Tuning a minibinder against a SnoaL-like protein

An aspartate on one of the target's helices offers a negative charge to whatever settles beside it, and a glutamate, a histidine and a few nonpolar side chains share the same site. The target is a bacterial SnoaL-like domain-containing protein, and the binder is an 89-residue helical miniprotein. Every structure and outcome here comes from computation, and none has been measured.

Target sequence: MEAVNKQLLRHVYGEISKGNVQPLLDSLADDVEWTIIGSTALSGTSRGKQEVIDKLLKPIRARLADGPIVFQPERFIAEGEYVVMQAKGRATALSGKPYNNTYCIVCRIVDGKVKEMIDYVDTELITTALGA

Starting binder: SEEEKRQIKGVNDYRLHSASAITDENMSEKEKQKRFNSIKSFVEDLYKEGIDLISVYDDDPEMKEFMKEFLKLLLSGQKDKLIELMKKR

The two are predicted to dock like this:
């Protein structure tokens, strides 16, 4: 269970780093909930695949100058249905500023589908680099 | 454990769902190959972790044989034959 869930999350973020979001989208449960912490313009909870696309994925992509965020995983911790990924991100904002955030992403995976995601990130960097 | 078997079956269902899209005649060959390569890479990583993707179907011989052929074609890079296999279901 835990090894399979770690590999699913590793695969999803590895593909995002190559510019391929389809594995992420395929892995999401229909009733997924995805939260970015804090009180920035990007912060909050998206419910369902379409909201995730419209309120989270597209707005982030629109604030990046080129290519995807490239994730460099540092550690995976799993227990039961939960997988936590600690990672560094590399990207460039539209302003030209680096957007190299630090991620602690808590993910709940049930029967091979992502039910919950919470991004614990540097919210000050979201504001200063992405203008949010 | 039964919970582990359900989780592996769920991941298998995810792969089958992702693979079924490559049978879509409206998808470009470039997109079909990209999706095929992504699924192949994921399965290769599962095998590196020693995860058994087949024994969960010991109680379903037809599904077990289907999954054996599916994984064989996927891991050997035979996209067109995998599409044929998926279409026969």
């Amino acid at each position: 269970m835990e090894a399979v869930n770690k590999q699913l999350l590793r695969h999803v973020y590895g593909e995002i780093s190559k510019g391929n979001v389809q594995p992420l989208l395929d892995s999401l449960a229909d009733d997924v909930e995805w939260t970015i912490i804090g009180s920035t313009a990007l912060s909050g909870t998206s419910r369902g695949k379409q909201e995730v696309i419209d309120k989270l994925l597209k707005p982030i992509r629109a604030r990046l100058a080129d290519g995807p965020i490239v994730f460099q995983p540092e550690r995976f911790i799993a227990e039961g249905e939960y997988v936590v990924m600690q990672a560094k991100g590399r990207a460039t904002a539209l302003s030209g500023k680096p957007y190299n955030n630090t991620y602690c992403i808590v993910c709940r995976i049930v029967d091979g589908k992502v039910k919950e995601m919470i991004d614990y990130v540097d919210t000050e960097l979201i504001t200063t680099a992405l203008g949010a | 454990s039964e919970e582990e078997k359900r989780q592996i079956k769920g991941v298998n269902d995810y792969r089958l769902h992702s693979a079924s899209a490559i049978t879509d005649e409206n998808m470009s060959e470039k997109e079909k190959q990209k999706r095929f390569n992504s699924i192949k890479s994921f399965v290769e990583d599962l095998y590196k972790e020693g995860i058994d993707l087949i024994s969960v179907y010991d109680d379903d011989p037809e599904m077990k044989e289907f999954m054996k052929e599916f994984l064989k074609l996927l891991l050997s890079g035979q996209k067109d034959k995998l599409i044929e296999l998926m279409k026969k279901r």

Each candidate carries one or more swaps in the binder and is compared with the parent, the best design so far.

What does R35K do? Arg35, on the binder's second helix, lies against the target's Gln22 and forms a salt bridge with its Asp26. The swap is expected to reduce affinity sharply, and the candidate has no reliable docked position. Lysine keeps the charge, so arginine's longer reach and flat, hydrogen-bonding tip probably matter.

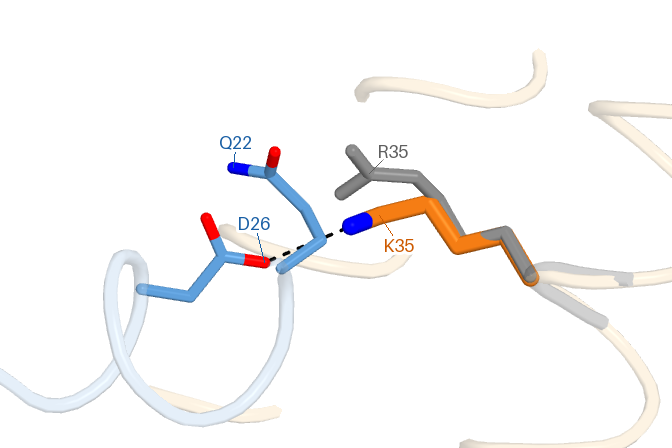
R35K beside the target's Gln22 and Asp26, with the old side chain gray, the new one orange and target residues blue. These views use one predicted model apiece and draw its polar contacts as dashes; some don't hold up in repeat predictions, and the text doesn't count them.

How does A21G fare? Ala21, on the binder's first helix, has no lasting contact with the target. The candidate scores level with the parent, which stays. Glycine makes no contact either, so the lost methyl group seems unimportant to the interface.

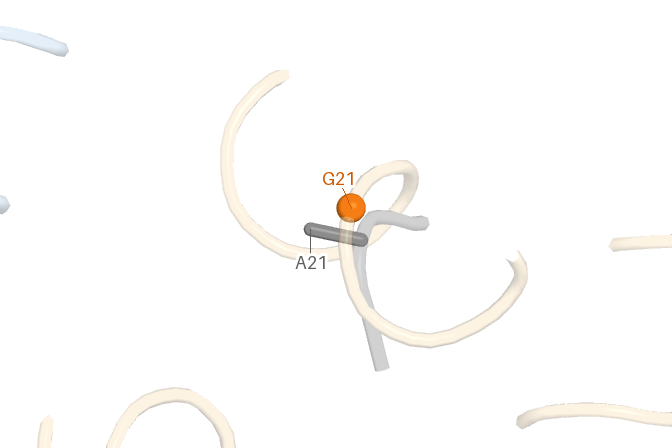
A21G, with no target residue near enough to draw.

What comes of Q7K + R35V + S38E? Binder Gln7 touches the target's Met1 and hydrogen-bonds to its Asn5 and Asp111 backbone. Binder Ser38 hydrogen-bonds to target His11 and Glu15, while Arg35 holds target Asp26. The predicted effect is strongly negative, with no trustworthy pose. Valine cannot form a salt bridge and glutamate may repel target Glu15, but the blame cannot be divided.

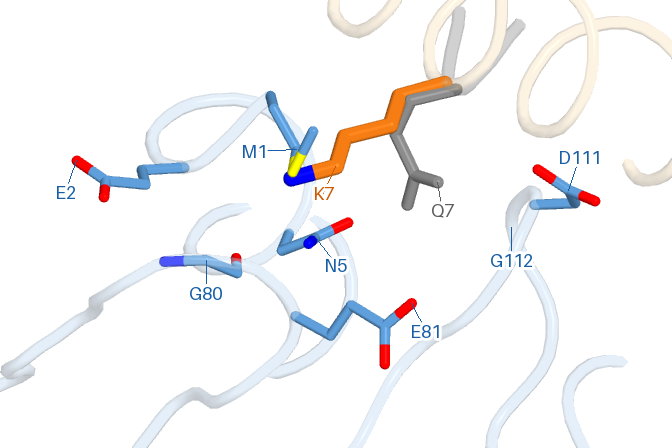
Q7K, overlaid on the parent's pose, near target Met1, Asn5 and Asp111.

Does E3M change anything? Glu3, near the start of the binder's first helix, rests on the target's Met1. By the score, the two designs are about equal, and the parent stays. Methionine keeps the same contact, which suggests that it needs no negative charge.

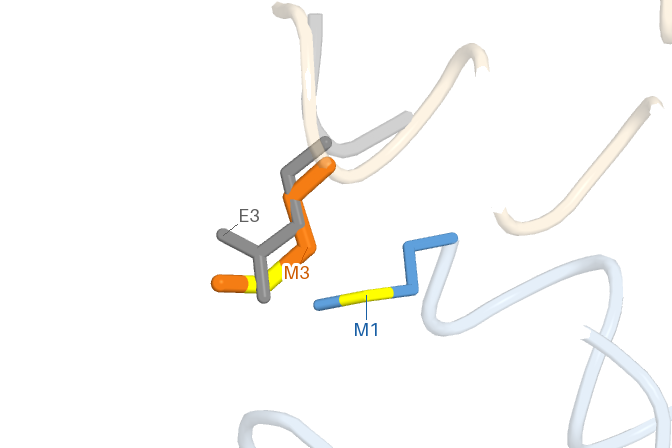
E3M next to the target's Met1.

What about Y14F + F42L + L46V? On the binder's first helix, Tyr14 covers target Leu8, Asp26 and Ser27. On its second, Phe42 covers target Gln7, Leu8 and His11, and Leu46 meets target Gln7. This candidate scores far below the parent and cannot be placed with confidence. Each swap trims a side chain, so together they may leave the interface underfilled.

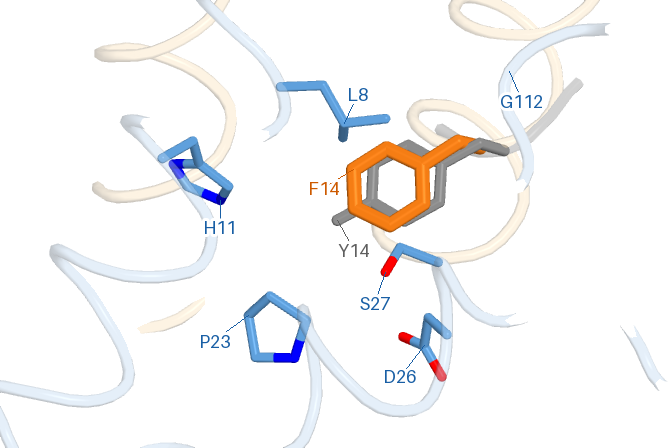
Y14F among target residues including Leu8, Asp26 and Ser27.

What happens with L46R alone? Binder Leu46 sits against the target's Gln7. The swap is expected to hurt badly, and no dependable complex emerges. A long, charged side chain probably suits this spot less well than leucine's compact hydrocarbon.

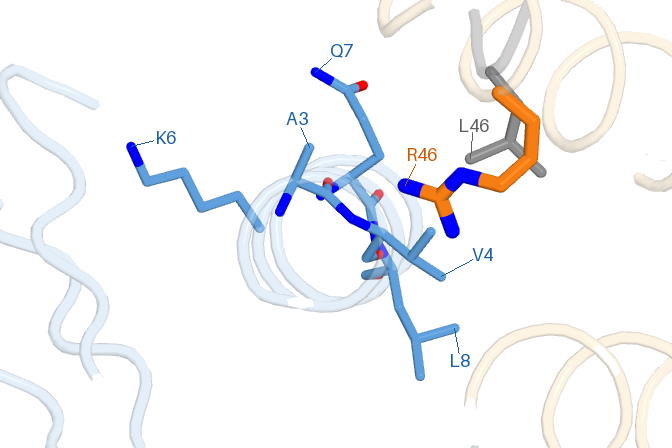
L46R, overlaid on the parent's pose, near target Val4, Lys6 and Gln7.

How does E3N + F42L + I51R compare? Binder Glu3 touches target Met1, Phe42 lies over target Gln7, Leu8 and His11, and Ile51, in a binder loop, meets target Ala3 and Val4. The candidate is far inferior by the score, and its placement is uncertain. Losing the ring or bringing charge to a nonpolar patch could each be responsible.

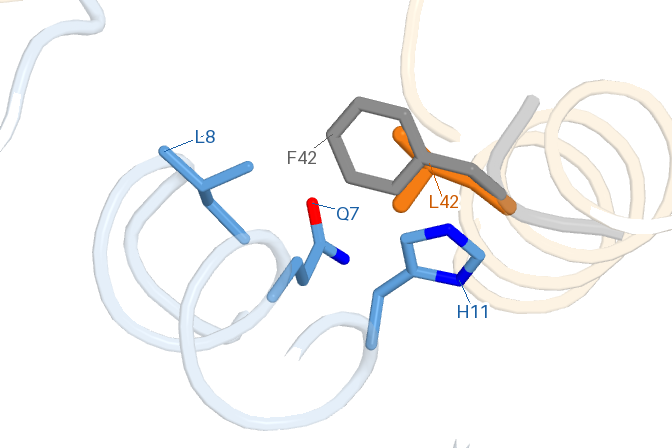
F42L facing the target's Gln7, Leu8 and His11.

What follows from E3L + D13R + M63E? Binder Glu3 touches target Met1, while Asp13 on the first helix and Met63 on the third have no regular target partner. The combination is expected to enhance affinity greatly, and it becomes the parent.

Binder Leu3 now rests on target Gly80, Arg13 forms a salt bridge with target Asp111, and Glu63 makes no steady contact. Binder Gln7 leaves target Met1 and gains a hydrogen bond to the target's Gly80 backbone. New hydrogen bonds also join binder Tyr14 to the target's Pro23 backbone and binder His17 to target Lys113. Replacing a negative charge with a positive one near target Asp111 plausibly helps, although no swap can be credited alone.

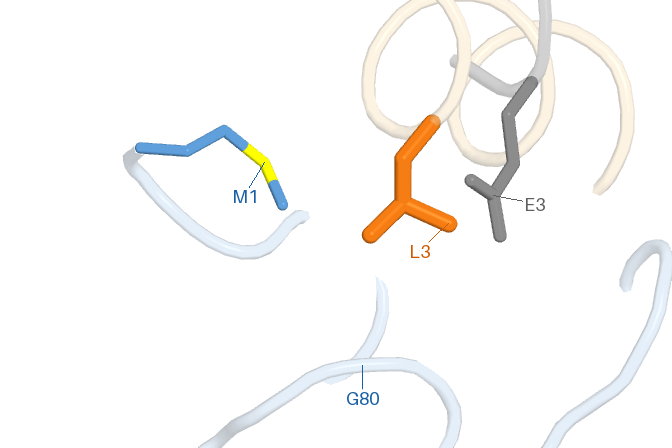
E3L with the target's Met1 and Gly80.

Does R15I matter? Arg15 is on the binder's first helix, without a consistent target contact. The predicted effect is strongly positive, and this candidate takes over as parent. Isoleucine has no steady target contact either, so the contacts do not explain the gain. It may act through the binder's own packing.

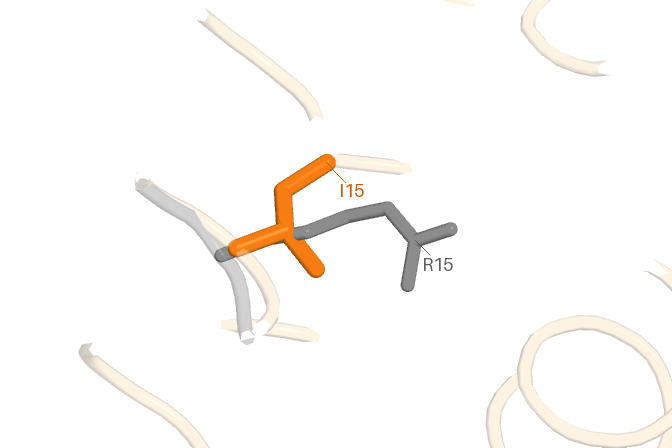
R15I, with no target residue close enough to show.

What is the effect of I51V? In this parent, binder Ile51 touches the target's Val4. The predicted effect is neutral, so isoleucine stays. Valine keeps the contact, suggesting that either branched nonpolar side chain will serve.

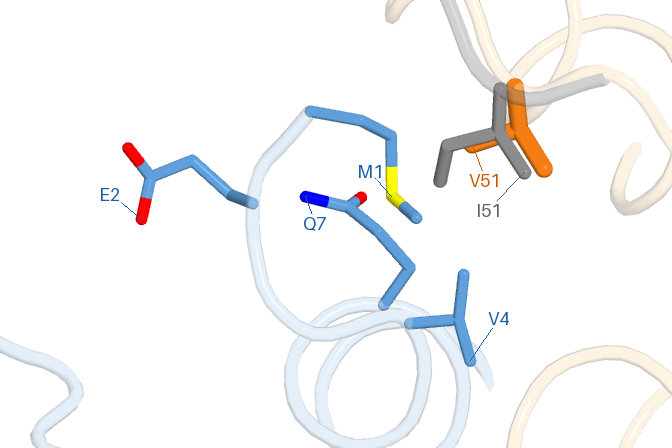
I51V near target Met1, Glu2, Val4 and Gln7.

How does Q7N + Y14L + L46E turn out? Binder Gln7 contacts target Asn5 and the Gly80 backbone, Tyr14 spans target Leu8, Asp26 and Ser27 while bonding to the Pro23 backbone, and Leu46 meets target Gln7. The set is expected to hurt considerably.

The shorter binder Asn7 only grazes the target. Leu14 keeps the packing but has no hydroxyl for the hydrogen bond, and Glu46 still meets target Gln7, now with a charge. The lost backbone bonds may contribute, and a new salt bridge from binder Arg6 to target Glu81 does not rescue the candidate.

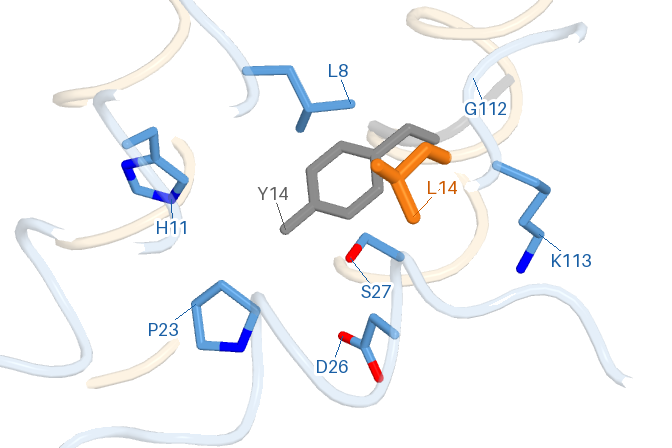
Y14L among target residues including Leu8, Pro23, Asp26 and Ser27.

Where does H17Q + S38N + F42H land? Binder His17 now leans on target Asp26, Ser38 hydrogen-bonds to target Glu15, and Phe42 covers target Gln7, Leu8 and His11. It scores far below the parent. Binder Gln17 bonds to target Lys113 and Asn38 to target His11 and Glu15, but His42 retains only target His11. Added hydrogen bonds may be poor payment for lost nonpolar packing.

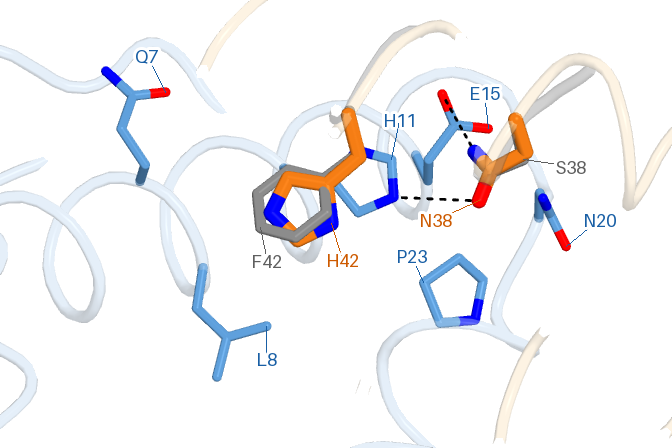
S38N + F42H near target Gln7, Leu8, His11 and Glu15.

What does Q7L + R13M + R35E bring? Binder Gln7 bonds to the target's Gly80 backbone, Arg13 only brushes target Asp111 in this parent, and Arg35 pairs with target Asp26. A large drop in affinity is expected. Binder Leu7 shifts to target Glu2, Met13 lies against target Asp111, and Glu35 puts a negative charge beside target Asp26. That repulsion and the missing backbone bond are both plausible causes.

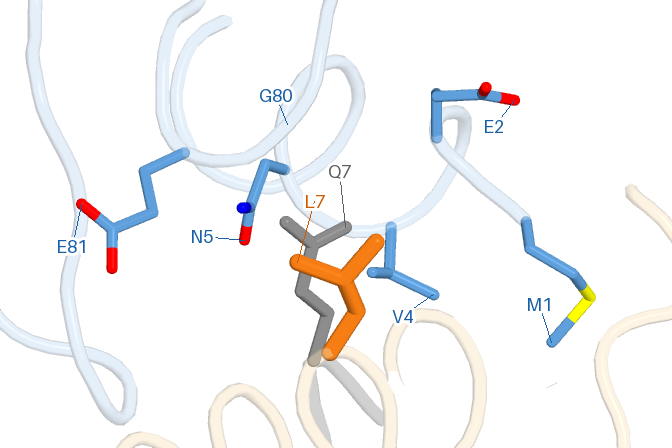
Q7L near target residues including Glu2, Asn5 and Gly80.

What happens with S18K? Ser18, on the binder's first helix, touches and hydrogen-bonds to target Asp26. The candidate is inferior by the score. Lys18 forms a salt bridge with that aspartate, but binder Arg35 loses its own and hydrogen-bonds to target Gln22. Binder His17 also leaves target Asp26, and Arg6 loses its bridge to target Asp111. The longer side chain seems to displace existing partners, so a new salt bridge need not be a net gain.

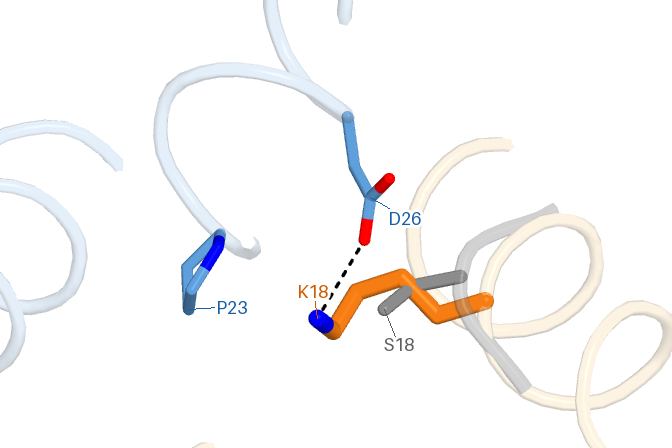
S18K beside the target's Pro23 and Asp26.

Does R6K make a difference? Arg6, on the binder's first helix, forms a salt bridge with target Asp111. Predicted affinity is essentially unchanged, and the parent stays. Lysine has no stable contact, so this bridge appears to contribute little.

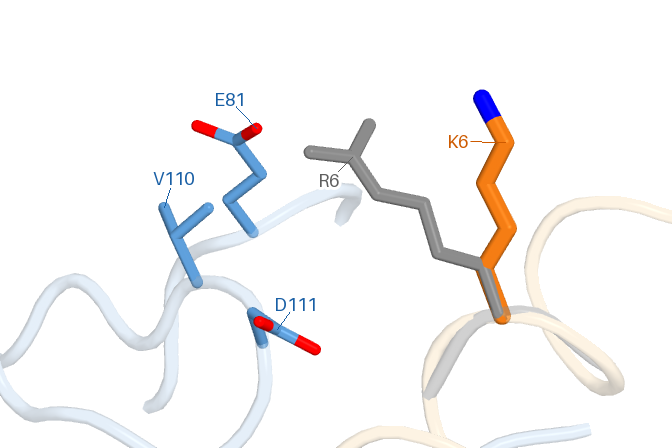
R6K near target Glu81, Val110 and Asp111.

How does V11I + R13K + S18E perform? Binder Val11 rests on target Val4, Arg13 skims target Asp111, and Ser18 bonds to target Asp26. The predicted effect is heavily negative. Binder Ile11 additionally reaches target Leu8, Lys13 has no steady partner, and Glu18 sits against the like-charged target Asp26. Binder Arg35 loses its salt bridge, and Leu3 and Gln7 lose packing. Repulsion at the aspartate is a likely contributor, though it is not tested alone.

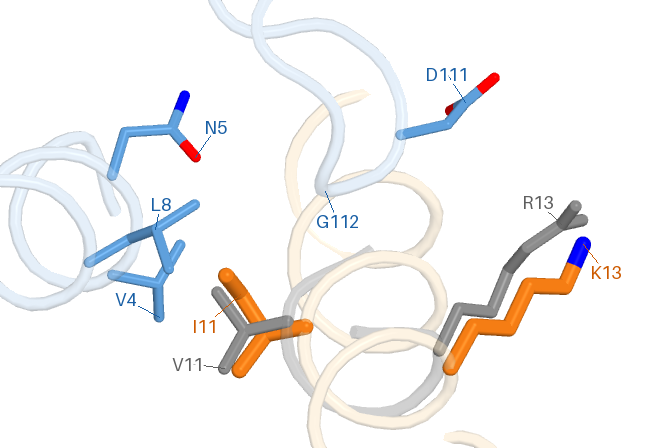
V11I + R13K near target Val4, Leu8 and Asp111.

What of G10I + S18Y + S38D? Gly10, on the binder's first helix, lightly touches target Asp111 and Gly112, while Ser18 and Ser38 bond to target Asp26 and Glu15, respectively. The candidate scores far below the parent, with no convincing pose. Isoleucine and tyrosine may crowd tight spaces, and aspartate may repel target Glu15.

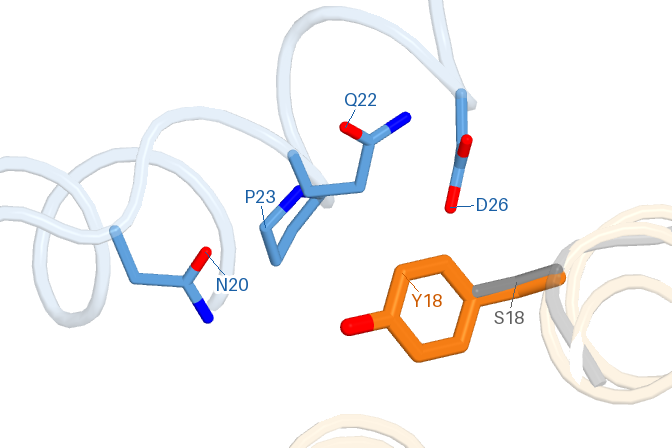
S18Y, overlaid on the parent's pose, near target Asn20, Gln22, Pro23 and Asp26.

What results from K34E + R35L + E49Y? Along the binder's second helix, Lys34 touches target Asn20, Arg35 engages target Gln22 and Asp26, and Glu49 meets target Gln7. These swaps are expected to reduce affinity. Binder Glu34 and Leu35 lose steady contact, while Tyr49 reaches target Glu2 as well as Gln7. The lost salt bridge is a likely cause, consistent with the other replacements of binder Arg35.

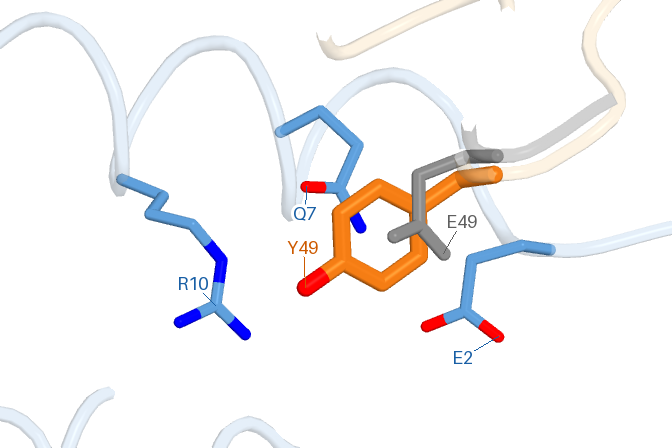
E49Y near target Glu2, Gln7 and Arg10.

What does R6Q do? Binder Arg6 pairs with target Asp111. The swap is expected neither to help nor to hurt, and the parent stays. Glutamine makes no lasting contact, so even the positive charge seems dispensable here.

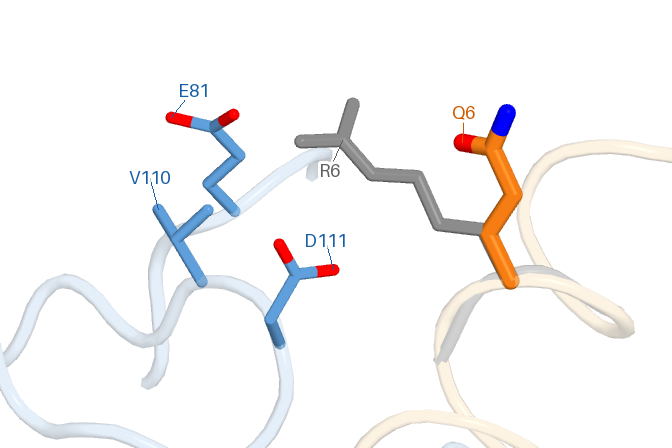
R6Q near target Glu81, Val110 and Asp111.

The best design carries E3L + D13R + R15I + M63E. It scores far above the start, and its interface is predicted with confidence.

Final binder: SELEKRQIKGVNRYILHSASAITDENMSEKEKQKRFNSIKSFVEDLYKEGIDLISVYDDDPEEKEFMKEFLKLLLSGQKDKLIELMKKR

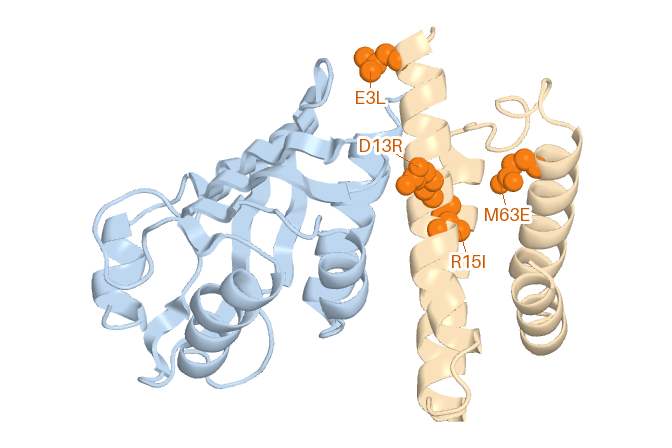
The final complex, with the target pale blue, the binder pale orange and the changed side chains as orange spheres.

The predictions favor surrounding target Asp26 with arginine at binder position 35 and a small serine at 18. Even lysine is unfavorable at either position, and acidic side chains are best kept away from target Asp26 and Glu15. Leucine is preferred to arginine at binder position 46. On the weaker evidence of combined swaps, the predictions also favor binder Tyr14 and Phe42 over target Leu8, Gln7 reaching the target's Gly80 backbone, and Ser38 bonding to target Glu15.

Binder Leu3, Arg13 and Glu63 are favored as a group, and Ile15 on its own despite having no steady target contact. Binder positions 6, 21 and 51 tolerate the modest single swaps tried. Around the central contacts, the predictions favor preserving side-chain length, charge and aromatic packing, even when a replacement offers an extra bond.